Mutating an antibody against a flavin reductase like protein

The target is a flavin reductase like domain-containing protein from Pseudomonadota: MGSFATGVTIVTTMTDRGPLGMTVNSFTSVSLDPPLVLWSPARKSARFPAFEAANHFAVHILSADQRKLADMFSNSGFEAFDDLEYTRGIGDVPLLNDCTARFECSHAAGHDGGDHLIVVGEVLRISACDKPSLLFYRGEFTGFS

The starting antibody Fv, with each chain numbered sequentially: VH: EVQLVESGGGLVKPGGSLKLSCTASGFTFSSYHMSWVRQTPEKRLEWVAFITRTSSVKYYPDTVKGRFTISRDNAENTLYLQMSSLKSEDTAIYYCARGRGFLLAYWGLGTTLTVSS VL: DIQMTQSPSSLSASLGGRVTITCKASQDIQSVLAWYQHKPGKGPRLLIHYASRLQPGIPSRFSGSGSGRDYSFSISNLEPEDVATYYCLQSYKPPSFGAGTKLELK

Predicted complex (target, then binder):
């Protein structure tokens, strides 16, 4: 799996404790009509119950200059927001700025994926800009060269 | 084909209790959040309970909180609504619905609860 | 809680005609609004979600529009099968419905 380069995403949702985020590389498109995407949180993650229950979430494709955000949300989901400015989108979901792309989604289904859940989202709104994406390859953050 | 079939409605006196059931077929029940919605005699639709696919989170409006409990048995493809301390204003047709987030995409045919002296 | 104000409460229109129903939300719901058709003895049927996305199998004579707090639903070329009660639903937060609009044919 390490030989397959991926983008790096942060998935966000709003919880009763406040905003929550999680760095993942398990994002992919599923369908154009209806517009569906998926991502796969690990069941053993402390953040799993919140994302499993989420009715809305946002997937942020990180730009190459956003490695610090990727690190922040790899280690901490709630506390990363303490000093971070964000806006609110569909479903009051926290939205991060300056990403290569952002998909605001509603929860469509959760399918068993073994030690992960396959979360399918319907894309409601897209934002994109012309920035190079942050990559993850062989366990390392990297960029286009 | 998605099918949702409610049962267990009937006539109950004020203060009584009743448990509704909804049997699901034609889809993987455990993959979806579920809700109960009721239609009052005045033809108003009111959401009354929500449960996540694994029962990890449940939501209720204040009008039924503390009196109604939603639950599910994923092995039996069945959704439940346990109702207690029933009031006349709980008289309604009760529907189960399959969620897409909070959107109610597929609905059953309903089962009628009448609360009357 | 988000309140949905639906207008009108009833409509009477001719076959082949056009009707419009509106819903106003008490706050911005960012187009997370659905429209349902409800006939006696059946469960409600989802027609439109996300303000304007038509469900598979629903005729294109049904349409929806709007944003923010203000939303509209229209039926063109009315047919006898369109006699029903119609409801809006916000699903931006835990669901709440408009009061409904009963459609009758003249």
């Amino acid at each position: 799996m390490g030989s397959f380069a991926t983008g790096v995403t942060i998935v966000t949702t709003m919880t009763d404790r406040g905003p929550l985020g999680m760095t993942v590389n398990s994002f992919t498109s599923v369908s154009l009509d209806p517009p569906l995407v998926l991502w796969s949180p690990a069941r053993k993650s402390a953040r799993f119950p919140a994302f499993e229950a989420a009715n809305h979430f946002a997937v942020h494709i990180l730009s190459a200059d956003q490695r610090k955000l990727a690190d922040m949300f790899s280690n901490s989901g709630f506390e990363a927001f303490d000093d971070l400015e964000y806006t609110r989108g569909i479903g009051d979901v926290p939205l991060l700025n300056d990403c290569t792309a952002r998909f605001e989604c509603s929860h469509a289904a959760g399918h068993d994926g073994g030690d992960h859940l396959i979360v399918v989202g319907e894309v409601l709104r897209i934002s994109a800009c012309d920035k190079p994406s942050l990559l993850f390859y062989r366990g390392e953050f990297t960029g286009f060269s | 084909e998605v099918q949702l079939v409610e049962s267990g409605g009937g006539l109950v006196k004020p203060g009584g209790s009743l448990k509704l059931s909804c049997t699901a077929s034609g889809f993987t029940f455990s993959s979806y959040h579920m809700s109960w919605v009721r239609q009052t005699p005045e033809k108003r639709l009111e959401w009354v309970a929500f449960i996540t696919r694994t029962s990890s989170v449940k939501y209720y409006p204040d009008t039924v909180k503390g009196r109604f409990t939603i639950s599910r048995d994923n092995a039996e493809n069945t959704l439940y609504l346990q109702m207690s301390s029933l009031k006349s204003e709980d008289t309604a047709i009760y529907y189960c619905a399959r969620g897409r987030g909070f959107l109610l995409a597929y609905w059953g045919l309903g089962t009628t609860l009448t609360v009357s002296s | 809680d988000i309140q949905m104000t639906q207008s009108p409460s009833s409509l009477s229109a001719s076959l082949g005609g056009r009707v419009t129903i509106t819903c106003k939300a008490s706050q911005d719901i960012q187009s997370v609004l659905a429209w349902y058709q409800h006939k006696p003895g059946k469960g409600p049927r989802l027609l439109i979600h996300y303000a304007s996305r038509l469900q598979p199998g629903i005729p294109s004579r049904f349409s929806g529009s709007g944003s923010g707090r203000d939303y509209s639903f229209s039926i063109s070329n009315l047919e006898p099968e369109d006699v029903a009660t119609y409801y809006c639903l916000q699903s931006y937060k835990p669901p709440s419905f408009g009061a409904g609009t009963k459609l009758e044919l003249k």

All structures and binding changes here are computed predictions, not measurements.

What does heavy Thr54→Lys / light Arg53→Ile, in CDR-H2 and CDR-L2, do to the starting design? Predicted binding is greatly reduced, so neither mutation is kept. Lysine rests against target Glu52 without threonine's hydrogen bond, and heavy Ser56 loses its bond there too. Isoleucine cannot replace arginine's salt bridge to target Glu122 or its hydrogen bonds to the backbone of target Val123 and Leu124. Either set of losses could be responsible.

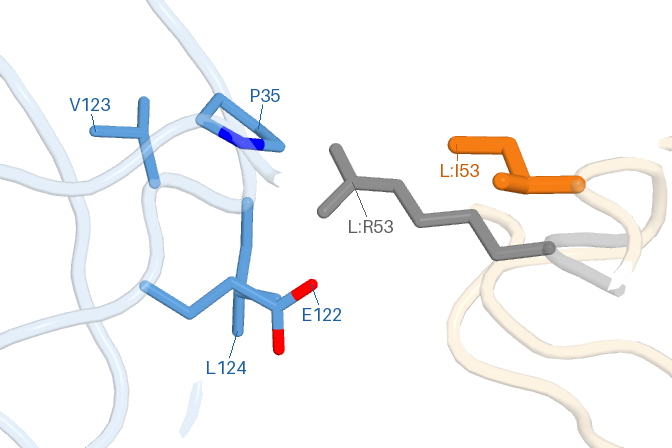
Light Arg53→Ile, with the old side chain gray, the new one orange, and target Glu122, Val123 and Leu124 blue. Only one of the repeated predictions is pictured each time, with dashes for its possible hydrogen bonds; some don't hold up in repeat predictions, and the text doesn't count them.

How does heavy Ser56→Thr in CDR-H2 fare? Predicted binding is essentially unchanged, and serine stays. Its hydrogen bond to target Glu52 gives way to glancing contact with target Glu52 and Ala53, suggesting that this bond alone is dispensable.

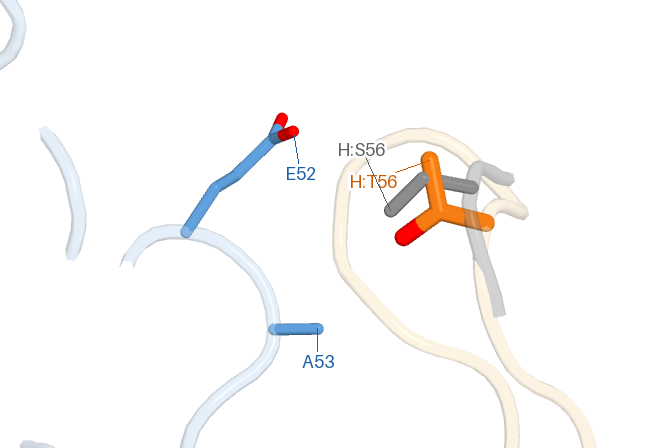
Heavy Ser56→Thr beside target Glu52 and Ala53.

What follows from heavy Thr52→Ile / heavy Phe102→Asp / light Arg53→Ile? This mutant is computed to be strongly unfavorable and is dropped. The antibody shifts, with heavy residue 52 packing against target Glu52 instead of Ala53, and its CDR-H2 neighbors Thr54 and Ser56 losing their bonds to that glutamate. In CDR-H3, aspartate trades packing against target Asn55 for a hydrogen bond to target His56. Light Ile53 merely leans on target Leu124. Lost hydrogen bonds again offer a plausible explanation.

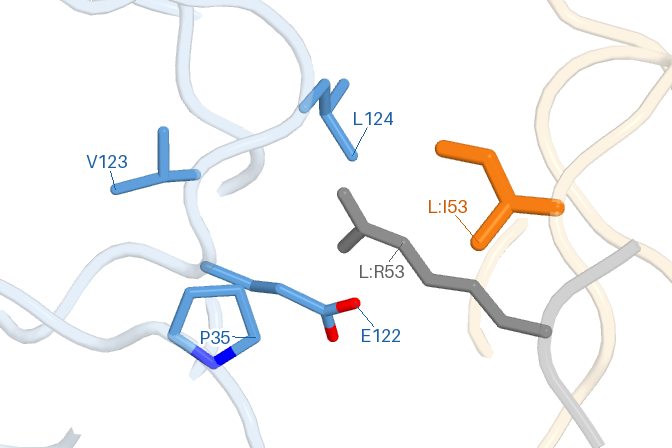
Light Arg53→Ile near target Glu122, Val123 and Leu124.

What about heavy Phe102→Tyr alone? The calculation strongly disfavors it, so phenylalanine remains. The original ring lies against target Asn55, and tyrosine adds only a hydroxyl, but the mutant cannot be placed reliably on the target, leaving the cause unknown.

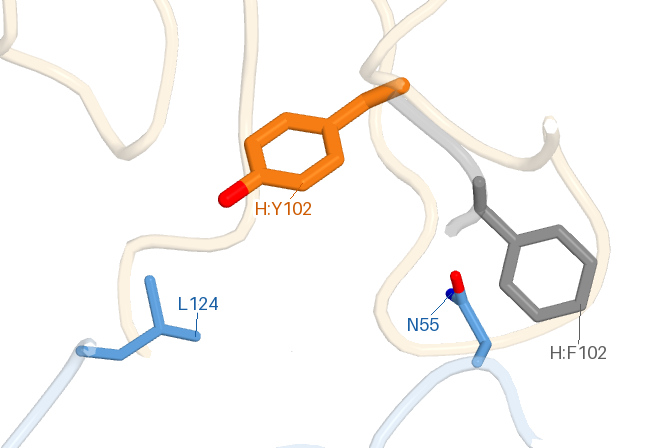
Heavy Phe102→Tyr with target Asn55 and Leu124.

How does the design respond to light Val32→Pro in CDR-L1? The mutation is computed to be roughly neutral and is not adopted. Valine only grazes target His56 and Ile90, whereas proline packs against Ile90. Light Gln30 stops packing there, so gains and losses may cancel.

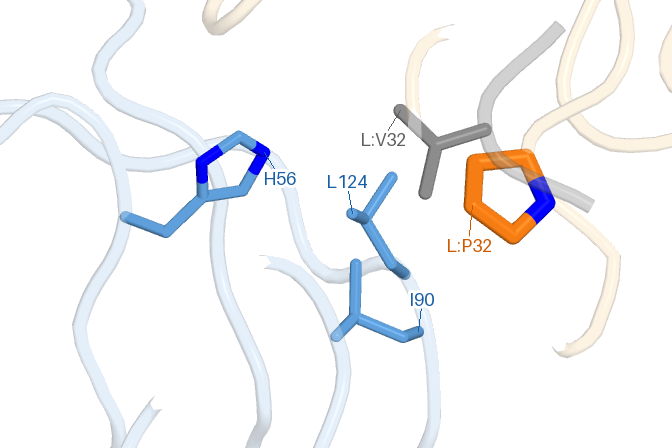
Light Val32→Pro near target His56, Ile90 and Leu124.

What comes of heavy Arg100→Lys / light His49→Lys / light Lys93→Arg? The combination is expected to reduce affinity sharply and is discarded. Originally, Arg100 in heavy CDR-H3 touches target Ala108 and forms a salt bridge with target Glu122, which also hydrogen-bonds to light framework His49. Light Lys93 in CDR-L3 has no steady partner. The mutant's modelled placement is too uncertain to show what replaces these contacts.

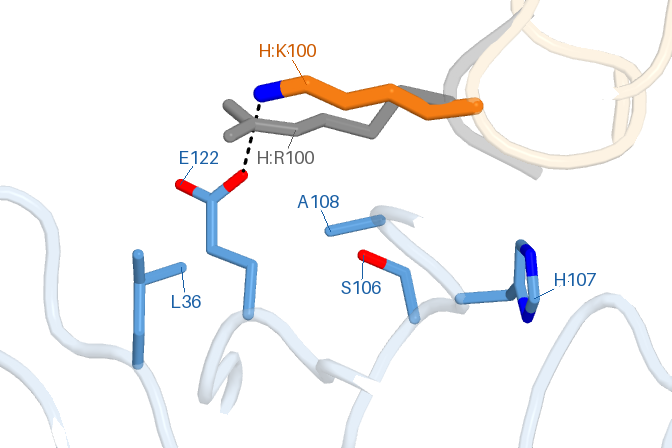
Heavy Arg100→Lys with target His107, Ala108 and Glu122.

How does heavy Arg53→Pro / heavy Phe102→Trp / light Gln30→Phe compare? Predicted binding is improved, and this mutant replaces the start as the working design. In CDR-H2, proline packs against target Glu52, giving up arginine's salt bridge there but removing a positive charge near target Arg43, which may relieve repulsion. Heavy Trp102 still lies against target Asn55 and adds a backbone hydrogen bond to it. In CDR-L1, phenylalanine exchanges hydrogen bonds to target Ile90 and Arg125 for packing against target Asp92. No single mutation can be credited.

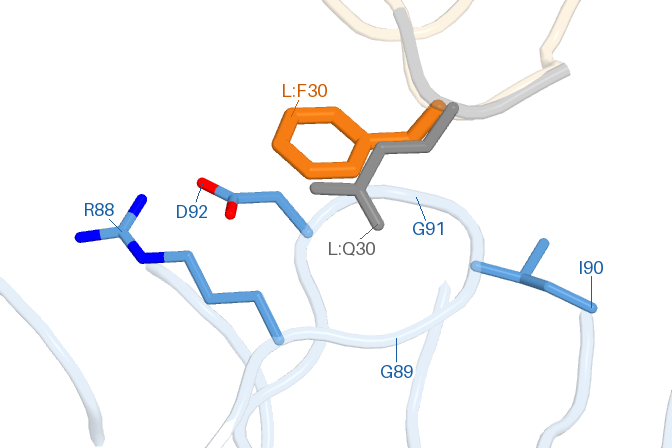
Light Gln30→Phe near target Ile90, Gly91 and Asp92, with the old binder overlaid on the new pose.

What happens with heavy Ser56→Leu / light Tyr50→Lys? Predicted binding falls steeply, and the working design stands. Leucine meets target Pro49 but cannot hydrogen-bond to target Glu52. In CDR-L2, lysine gains a salt bridge to target Glu122 while losing tyrosine's packing and hydrogen bonds with target His56 and Ser106. Heavy Ser31 also lets go of target Gly110 and His111. The new charge pair apparently cannot cover these losses.

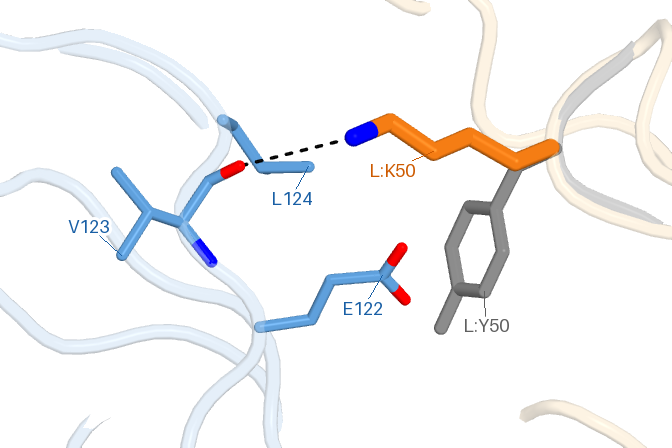
Light Tyr50→Lys near target Glu122, Val123 and Leu124, with the old binder overlaid on the new pose.

Where does heavy Thr54→Ile / heavy Ser56→Thr / light Phe30→Ile lead? It is strongly disfavored by the calculation and set aside. Heavy Ile54 keeps only a backbone hydrogen bond to target Glu52, heavy Thr56 still bonds to that glutamate, and light residue 30 moves from target Asp92 to Ile90. The missing hydroxyl at heavy position 54 is a plausible cause, though it is not tested alone.

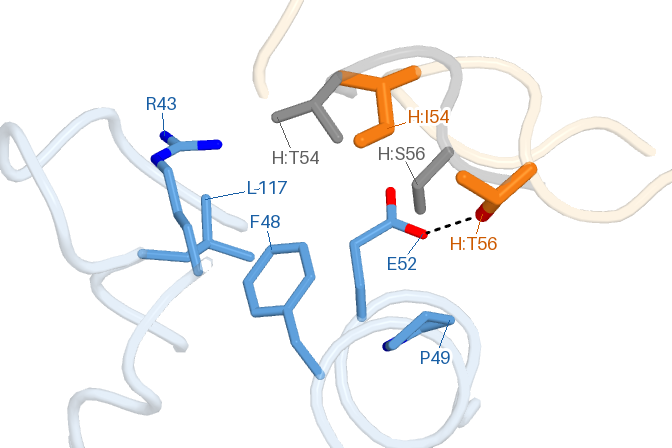
Heavy Thr54→Ile / heavy Ser56→Thr around target Phe48, Pro49 and Glu52.

What is the effect of heavy Trp102→Ile / light Phe30→Ile? Expected affinity stays about level, and the pair is not retained. Light Ile30 preserves contact with target Asp92, while heavy Ile102 only brushes target Asn55 and His56. Heavy Arg100 and light Arg53 lose their salt bridges to target Glu122, perhaps offset by new heavy-chain contacts with target Phe48 and Ala53.

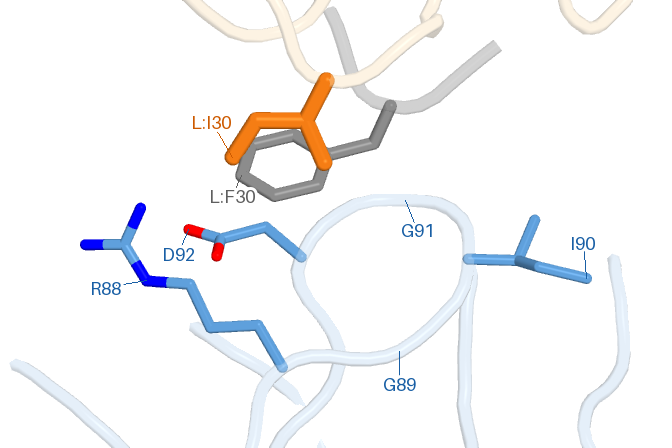
Light Phe30→Ile beside target Ile90, Gly91 and Asp92.

How does light Gln55→Glu in CDR-L2 turn out? It is computed to be favorable and joins the working design. The mutation adds negative charge, but neither side chain steadily touches the target. Elsewhere, heavy Thr54 gains packing with target Phe48 and light His49 with target Glu122, while heavy Arg100 loses its salt bridge and light Phe30 leaves target Asp92. These contacts do not clearly explain the gain.

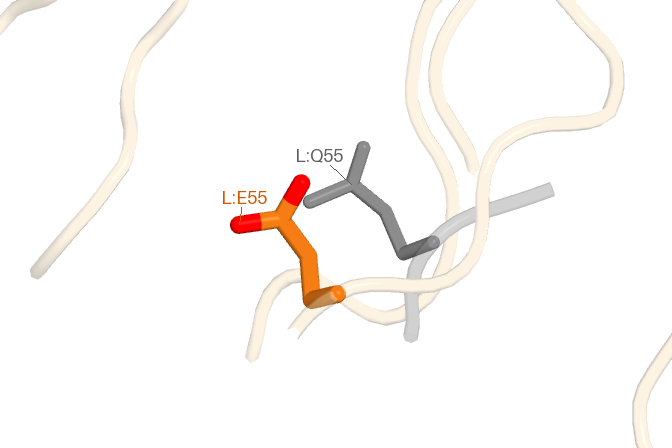
Light Gln55→Glu, with no target residue near enough to draw.

What does heavy Gly101→Asn do in CDR-H3? It is expected to reduce affinity substantially, so glycine stays. Asparagine packs against target His107, which glycine only skims, but light His49 loses its hold on target Glu122. A side chain here may disturb how the surrounding residues sit.

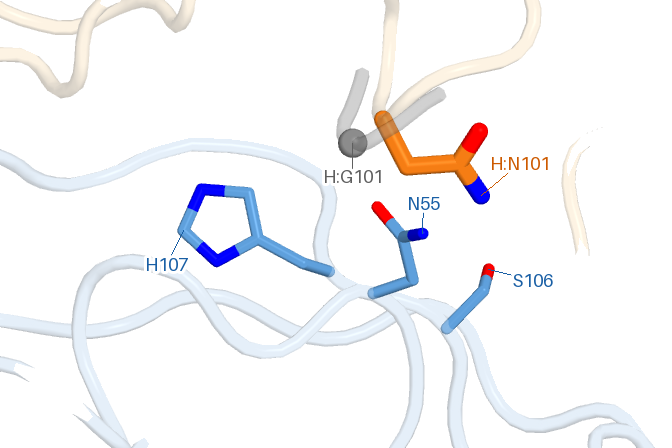
Heavy Gly101→Asn beside target Asn55, Ser106 and His107.

What results from heavy Leu103→Arg / light Val32→His? Predicted binding is much reduced, and both mutations are left behind. In CDR-H3, arginine replaces faint contact with target Asn55 by a salt bridge to target Glu122. Histidine keeps valine's packing against target His56 and adds a hydrogen bond. However, light His49 loses its bond to target Glu122, and heavy Tyr32 and His33 lose packing with target Ala109 and Ala53, respectively. The larger side chains may unsettle the wider fit.

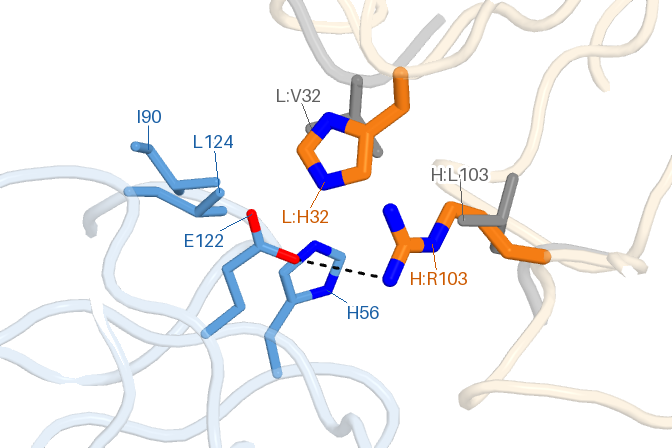
Heavy Leu103→Arg / light Val32→His with target His56, Ile90, Glu122 and Leu124.

How does heavy His33→Thr / light Leu33→Val, in CDR-H1 and CDR-L1, perform? The calculation favors it, and both mutations enter the working design. Histidine had bonded to the backbone of target Glu52 and packed against target Ala53 and His107, whereas threonine scarcely reaches His107. Light residue 33 has no steady target contact before or after. Light Tyr92 gains a hydrogen bond to the backbone of target Gly91, so the benefit may be indirect.

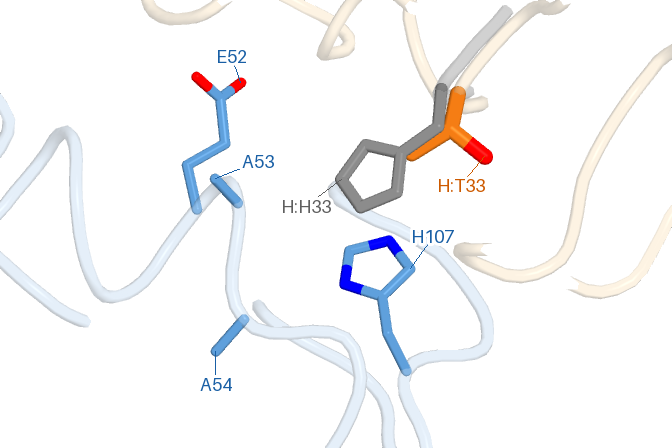
Heavy His33→Thr near target Glu52, Ala53 and His107.

The best design overall carries heavy His33→Thr / heavy Arg53→Pro / heavy Phe102→Trp / light Gln30→Phe / light Leu33→Val / light Gln55→Glu. Its interface is confidently modelled, and predicted binding is greatly improved over the start.

Its sequence: VH: EVQLVESGGGLVKPGGSLKLSCTASGFTFSSYTMSWVRQTPEKRLEWVAFITPTSSVKYYPDTVKGRFTISRDNAENTLYLQMSSLKSEDTAIYYCARGRGWLLAYWGLGTTLTVSS VL: DIQMTQSPSSLSASLGGRVTITCKASQDIFSVVAWYQHKPGKGPRLLIHYASRLEPGIPSRFSGSGSGRDYSFSISNLEPEDVATYYCLQSYKPPSFGAGTKLELK

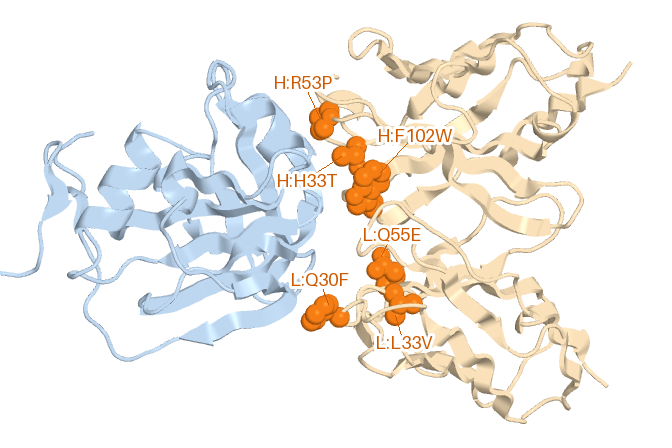
The final complex, with the target pale blue, the binder pale orange and side chains that differ from the start as orange spheres.

Against this target, the predictions favor small hydroxyl side chains at heavy positions 52, 54 and 56 around target Glu52, with uncharged proline at heavy 53. Heavy Ser31, Tyr32 and Arg100 line target residues 108 to 111. Heavy 101 is better as glycine than asparagine. Tryptophan suits heavy 102 beside target Asn55, although isoleucine is tolerated in one combination.

On the light chain, the predictions favor polar His49 and Arg53 facing target Glu122 and the adjacent backbone, Tyr50 against target Leu124, Tyr92 along target residues 90 to 92, positive Lys93 at target Asp92, and glutamate at position 55, outside the contact surface. They argue against tyrosine at heavy 102, combinations that replace heavy Thr54 or light Arg53, and new salt bridges to target Glu122 that come at the expense of existing packing and hydrogen bonds.